Researcher: The target is a bacterial nucleotidyltransferase: MDTPPAKATVTKENIVDCLLLYRREFESLGVKKLGLFGSYVENKHCPNGDVDVLVEFDPEAKTFDNFIRLSLLLDEILLCQVELVTAKSLSPHIAPRILPKVEYVISD

The starting minibinder is: MSERELAERLEELIEIYPERGEEAGRVDEETVRTFIRFLLTKAPDNPRLLAKGRRLFLRWVRDQARQ

Predicted complex (target, then binder):
Amino acid sequence: MDTPPAKATVTKENIVDCLLLYRREFESLGVKKLGLFGSYVENKHCPNGDVDVLVEFDPEAKTFDNFIRLSLLLDEILLCQVELVTAKSLSPHIAPRILPKVEYVISD
Amino acid sequence: MSERELAERLEELIEIYPERGEEAGRVDEETVRTFIRFLLTKAPDNPRLLAKGRRLFLRWVRDQARQ
């Protein structure tokens, strides 16, 4: 029985499991929805790629402080580089291609 | 951290980030203060965190400009 290599923690399935494990912490930051997009959604083998995450906050908790805190928390729990965005932070040129492809892991 | 140190760092940041003029024209002071606090407390001598903080700030500014 082989122990999975460290790269196994960056698969889409492992990322989803980690995010679900920390649901309460995300909720404490006011996260309403948290989803994955980019290379980890489109490519299951991406050992050195960044994890692309889209967040929607409850309006009352939508602050830059919580945005930073969430970004740092994600880096810590996923042990890789995480790029955190909101829908309105995406450029108008790429948002229509990204948003329909987001796979939400945490949602109301 | 003193308000004097935050003010000095803020002035430095304004000079470093000129491209946020038109798109960043509506950035509230609380957001700027939070960004400066992050830079001074989390990112000193950490280029990776500095670059990440800058990306987060610019994304946030874009988000707020589209309200």
């Amino acid at each position: 029985m082989d122990t999975p290599p460290a790269k196994a923690t960056v698969t889409k399935e492992n990322i989803v499991d980690c995010l679900l494990l920390y649901r309460r912490e995300f909720e404490s930051l006011g996260v309403k929805k948290l989803g994955l997009f980019g290379s980890y959604v489109e490519n299951k083998h991406c050992p050195n790629g960044d994890v692309d995450v889209l967040v929607e906050f409850d309006p009352e908790a939508k602050t830059f402080d919580n945005f930073i805190r969430l970004s740092l928390l994600l880096d810590e729990i996923l042990l890789c580089q995480v790029e955190l965005v909101t829908a309105k932070s995406l450029s108008p040129h790429i948002a229509p291609r990204i948003l329909p492809k987001v796979e939400y892991v945490i949602s109301d | 951290m003193s308000e004097r140190e935050l003010a000095e760092r803020l002035e430095e940041l304004i000079e470093i980030y000129p491209e946020r003029g038109e798109e960043a024209g509506r950035v509230d002071e609380e957001t700027v203060r939070t960004f400066i606090r992050f830079l001074l407390t989390k990112a000193p001598d950490n280029p990776r965190l500095l670059a990440k903080g800058r990306r987060l700030f610019l994304r946030w500014v874009r988000d707020q400009a589209r309200q």

Modeller: All structures and shifts in binding here are computed, with no measurement to confirm them.

Researcher: What do the binder changes F57W, R62Y and D63N do together?

Modeller: They are computed to be strongly unfavorable, so the starting design remains the baseline. There, binder F57 rests on target F64, binder R62 hydrogen-bonds to the target's S89 backbone, and binder D63 engages target K62 and T86. Neutral asparagine cannot keep the salt bridge to K62, but the variant has no reliable placement, leaving the cause uncertain.

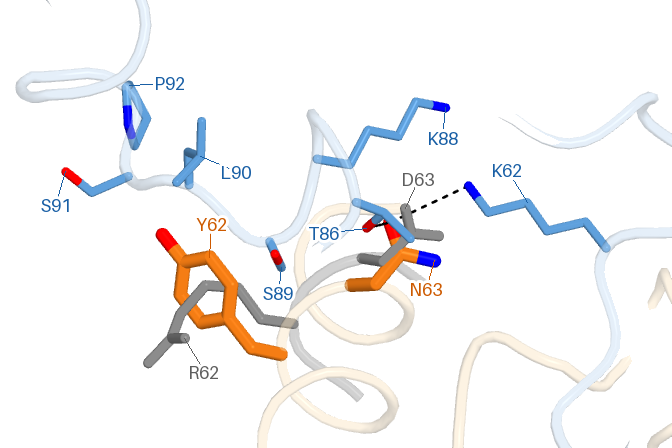
D63N and R62Y are shown near target K62, T86 and S89, with old side chains gray, new ones orange and target residues blue. Only one of the repeated predictions is pictured each time, with dashes for its possible hydrogen bonds; the description keeps to bonds found in a majority of the models.

Researcher: What about I36V?

Modeller: It is predicted to be harmless, with no gain, and the baseline stays. Neither side chain at this helix 3 position makes lasting contact with the target.

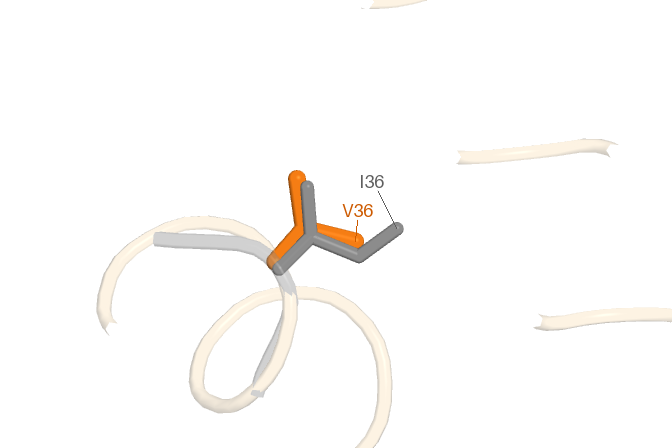
I36V is shown with no target residue close enough to draw.

Researcher: And V32A, in the same helix?

Modeller: The calculation is indifferent, so valine stays. Neither it nor alanine steadily touches the target, which may be why trimming is tolerated.

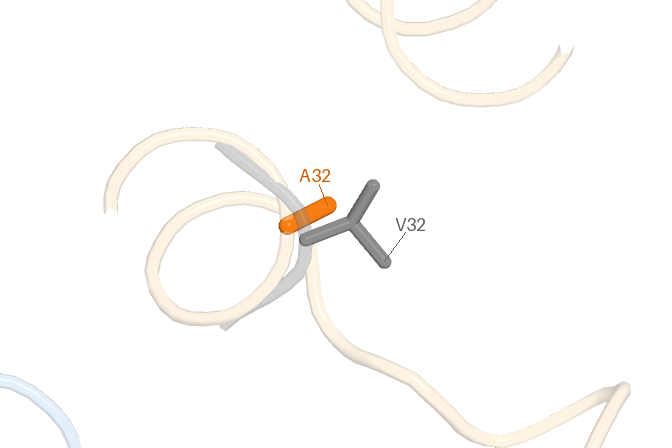
V32A appears without any nearby target residue.

Researcher: How do M1P, E15R and P44A fare?

Modeller: They are favored by the calculation and become the baseline. Binder positions 1 and 44 lie in loops and 15 in helix 1. None holds a target contact before or after, so the interface does not explain the gain.

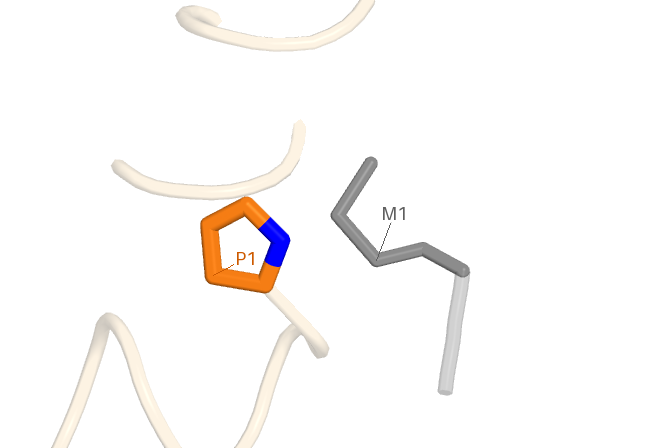
M1P is shown with the old binder overlaid on the new pose and no target residue nearby.

Researcher: What follows from K52T, D63M and R66W in helix 4?

Modeller: This design is predicted to be very harmful, and cannot be placed with confidence. In the baseline, binder K52 and D63 form salt bridges with target D75 and K62, while binder R66 hydrogen-bonds to the target backbone at K88 and L90. Removing these charges together plausibly loosens both ends of the helix.

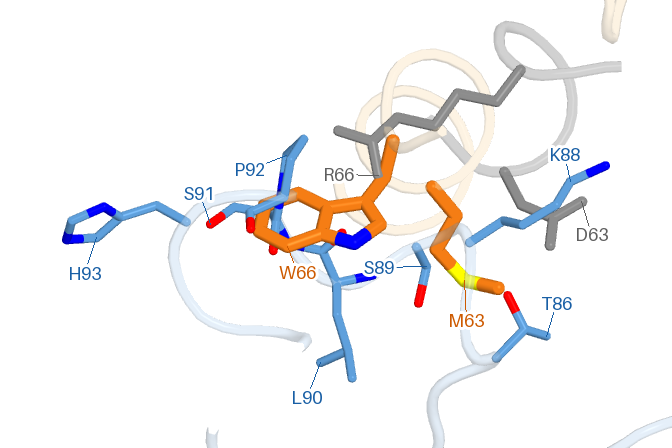
R66W and D63M are overlaid on the earlier pose beside target T86, K88, L90 and P92.

Researcher: What does K42P do alone?

Modeller: It is computed to be unfavorable. The binder's lysine lies against target L72; proline loses that contact, and binder F38 also loses its hold on L72. Proline lacks a backbone amide hydrogen and may distort this part of helix 3.

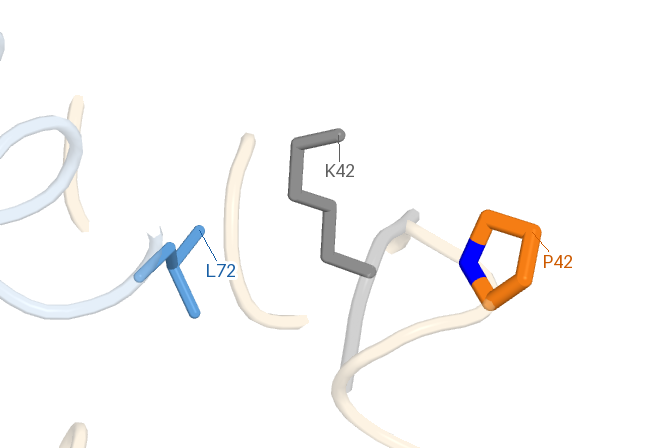
K42P is shown beside target L72.

Researcher: How about R48Q, L56M, F57V and Q67M?

Modeller: The calculation strongly disfavors them, though the contacts hardly show why. Binder M56 still meets target F67, I68 and S71, and binder V57 still meets target F64. Binder Q48 newly grazes target Q81, and position 67 still brushes target K88. Flexible methionine and smaller valine might fit the hydrophobic surface less snugly.

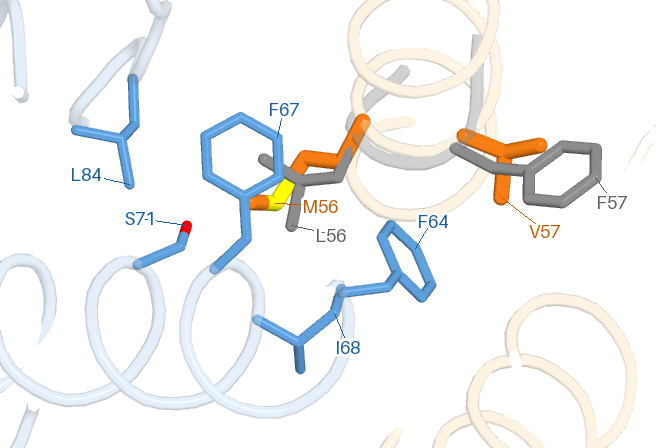
L56M and F57V face target F64, F67, I68 and S71.

Researcher: And T31S?

Modeller: It is predicted to be harmless but no better, and is not kept. Serine preserves the helix 3 contact with target F64, which binder L56 now also reaches. The threonine methyl seems dispensable.

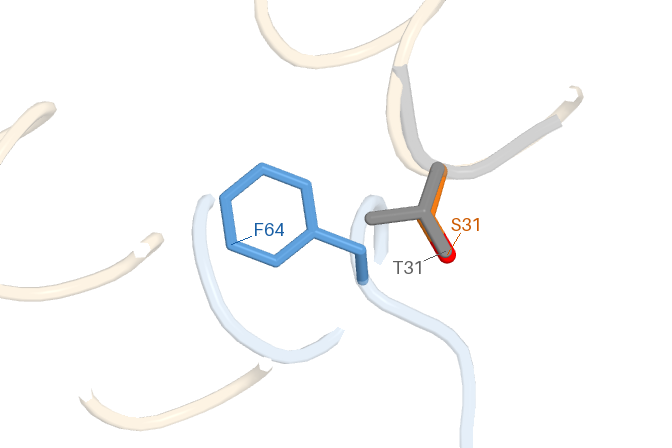
T31S is shown next to target F64.

Researcher: What happens with W60M?

Modeller: That change is predicted to be harmful. From helix 4, tryptophan spans target K62, T63, F64 and F67, whereas methionine reaches only the phenylalanines. Binder R59 gains target F67, but binder F38 and K42 lose target L72, and binder D63 loses target S89. The broad ring may help seat the whole interface.

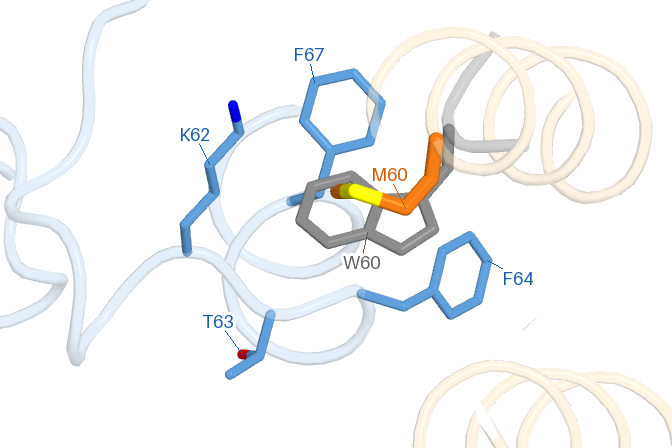
W60M is shown against target K62, T63, F64 and F67.

Researcher: What of R20H, N46S, R59H and R62V?

Modeller: Together they are computed to be neutral, and the baseline stands. Binder R59 has a salt bridge to target E83 and a hydrogen bond to the target's L84 backbone. Histidine instead hydrogen-bonds to E83 and leans on target F67, perhaps compensating. Binder V62 keeps contact with target S89, and the two loop changes stay off the interface.

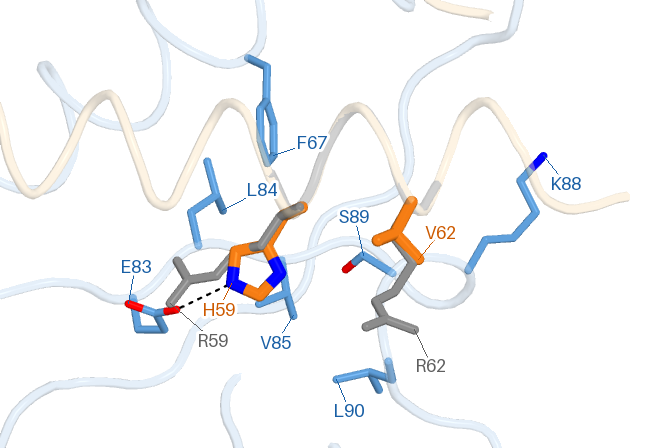
R59H and R62V appear with target F67, E83, L84 and S89.

Researcher: How does a design with T31I, K42M, W60L and R66Q compare?

Modeller: It is disfavored by the calculation. Binder L60 keeps the tryptophan's partners, but I31 and M42 only skim target F64 and L72, and binder Q66 loses the hydrogen bonds to the target's K88 and L90 backbone. Other contacts shift too, with binder F38 moving from target L72 to F64, so the cost may be shared.

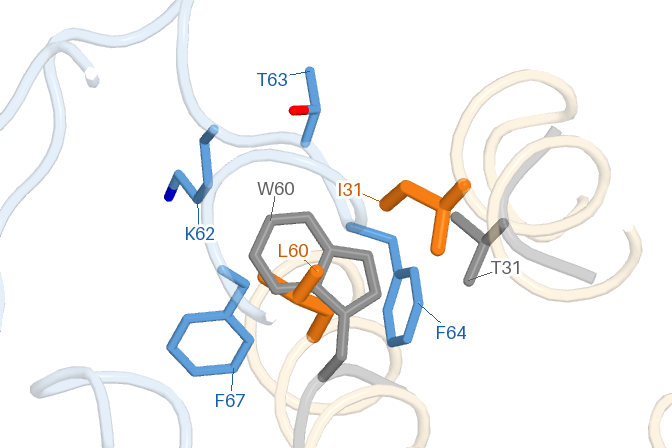
W60L and T31I are shown near target K62, T63, F64 and F67.

Researcher: And F35Y, K52F, F57L and R59A?

Modeller: The set is computed to be highly unfavorable, with no dependable binding arrangement. In the baseline, binder F35 and F57 both touch target F64, while binder K52 and R59 pair with target D75 and E83. Phenylalanine and alanine cannot form those salt bridges, which is one possible cause.

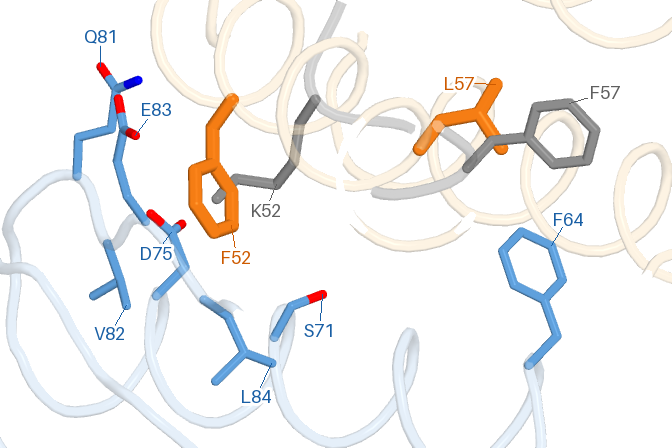
K52F and F57L appear with target F64, S71, D75 and V82.

Researcher: What do R55K, L56W, R62Y and Q64D give?

Modeller: The calculation disfavors them by a wide margin. Binder K55 retains the salt bridge to target E83, and binder W56 adds target L72 to leucine's contacts. However, binder positions 62 and 64 disengage from target S89 and K62, and binder R59 loses its bond to the target's L84 backbone. The bulky tryptophan may displace helix 4.

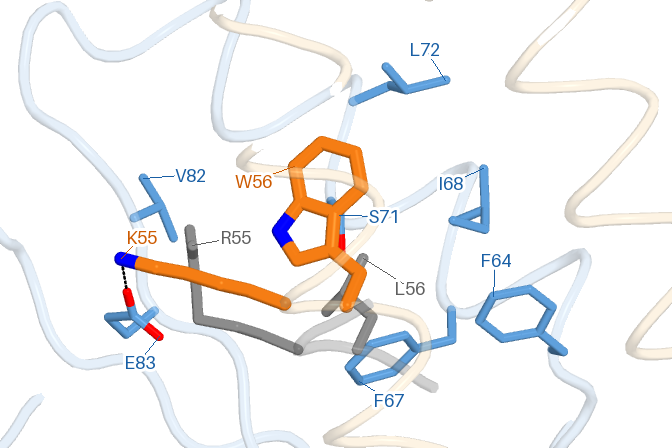
L56W and R55K are shown beside target F67, I68, L72 and E83.

Researcher: What about A24I, in helix 2?

Modeller: It is predicted to be helpful and joins the baseline. Neither residue has a steady target contact to explain this. The larger hydrophobic side chain might improve the binder's own packing.

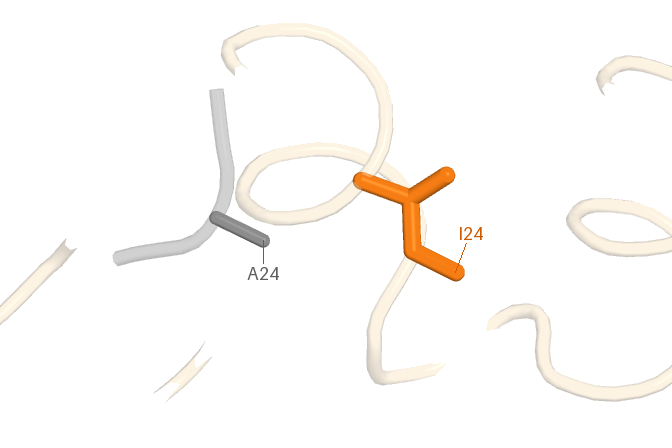
A24I is shown with the old binder overlaid on the new pose and no target residue in range.

Researcher: How do G21A, T34V, K42R and R54I turn out?

Modeller: They are computed to be favorable and are all carried forward. Binder V34 touches target F64 and D65 as threonine does, but a methyl in place of the hydroxyl may suit the aromatic ring better. Binder R42 has only a glancing contact with target L72, and binder positions 21 and 54 have no steady contact. Alanine might stabilize helix 2, though no single change can be credited.

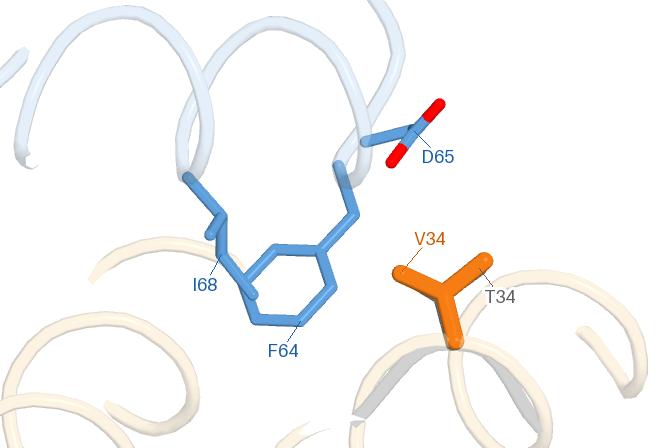
T34V is shown with target F64, D65 and I68.

Researcher: And R66K?

Modeller: The swap is computed to be neutral, so arginine stays. Lysine keeps the hydrogen bonds to the target backbone at K88 and L90, suggesting that either long, positive donor serves.

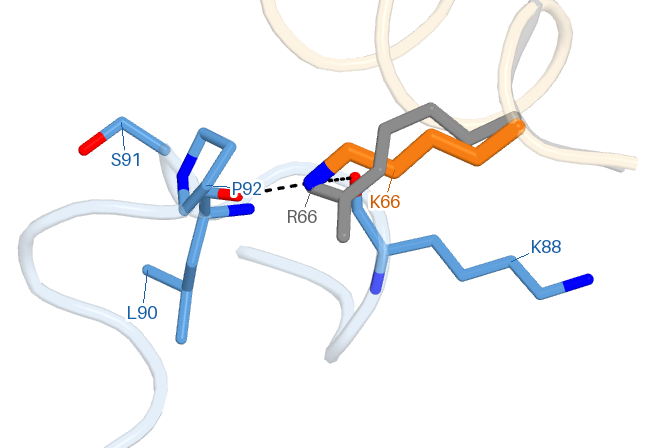
R66K appears beside target K88, L90 and P92.

Researcher: What comes of F35L, K52N and R66W?

Modeller: They are predicted to be harmful. Binder L35 still touches target F64, but binder N52 gives up lysine's salt bridge to target D75 and hydrogen bonds to target S71 and the V82 backbone. Binder W66 lies along target K88, S89 and P92 without arginine's hydrogen bonds, and binder R59 switches its backbone bond from target L84 to S89. Added surface contact apparently does not repay the lost polar links.

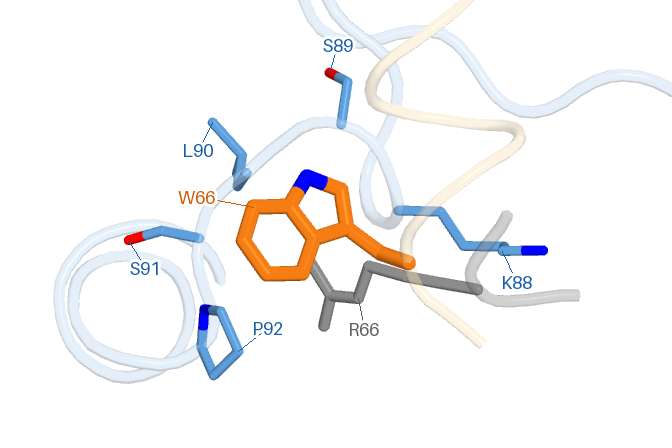
R66W is shown near target K88, S89 and P92.

Researcher: What if K52N comes with F57Q and Q67I?

Modeller: That design is heavily disfavored by the calculation, and its position on the target is unresolved. Asparagine is probably too short to replace binder K52, and glutamine puts a polar group where a ring meets target F64. Binder Q67 only brushes target K88 in the baseline, so it seems a less likely cause.

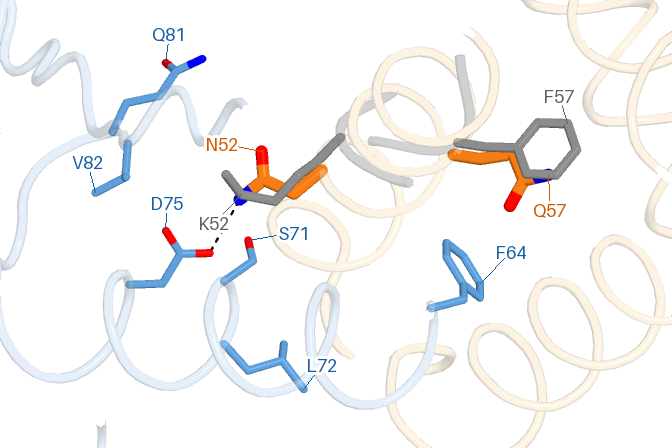
K52N and F57Q appear with target F64, S71, D75 and V82.

Researcher: How about L49F, F57Y, D63S and R66N?

Modeller: They are predicted to be very harmful. Binder F49 contacts target L72 more fully than leucine, and binder Y57 keeps target F64. But binder S63 loses the salt bridge to target K62 and hydrogen bond to T86, while binder N66 bonds to the target backbone at K88 and no longer L90. The shorter, neutral side chains may fall short of their partners.

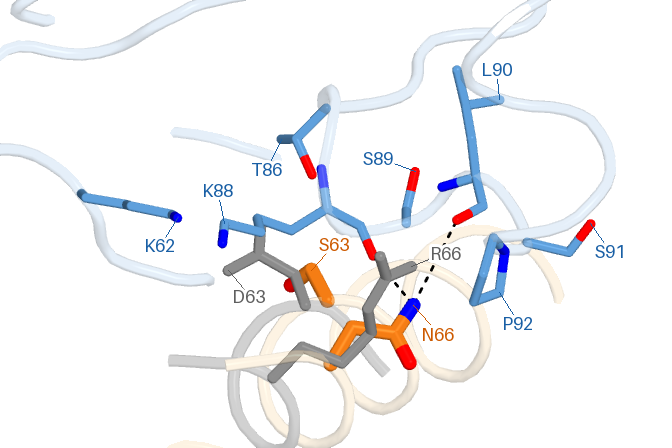
D63S and R66N are shown near target K62, T86, K88 and L90.

Researcher: Which design is best overall?

Modeller: The one carrying M1P, E15R, G21A, A24I, T34V, K42R, P44A and R54I. It is computed to be far more favorable than the start, with a confidently predicted interface. Its sequence is: PSERELAERLEELIRIYPERAEEIGRVDEETVRVFIRFLLTRAADNPRLLAKGIRLFLRWVRDQARQ

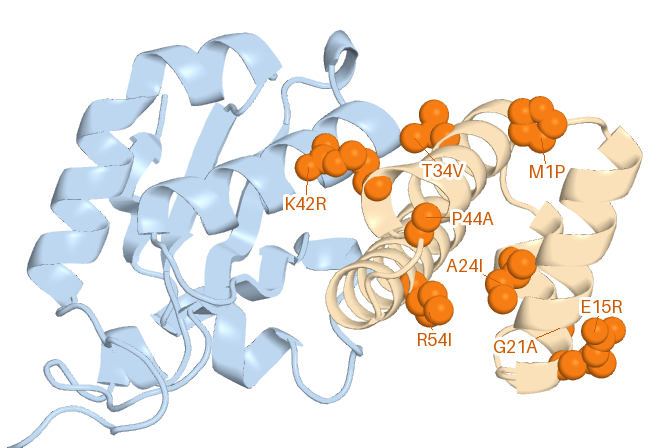
The final complex shows the target in pale blue and the binder in pale orange, with side chains that differ from the start as orange spheres.

Researcher: What does this target want from a binder?

Modeller: The predictions favor a hydrophobic center over target F64, F67 and I68, covered by binder V34, F35, F38, L56, F57 and W60, with a small threonine or serine at 31. The case for the broad ring at 60 is the most direct, since methionine alone is disfavored.

Around that center, they favor charged side chains along binder helix 4: K52 for target D75, S71 and the V82 backbone; R55 and R59 for target E83; D63 for target K62 and T86; and arginine or lysine at 66 for the target's K88 and L90 backbone. Histidine at 59 and valine at 62 are tolerated in combination.

They argue against proline at binder position 42 and, from grouped changes only, against removing the charges at 52, 63 or 66 or replacing L56 or F57. The predicted gains preserve these anchors and mostly alter positions outside the interface.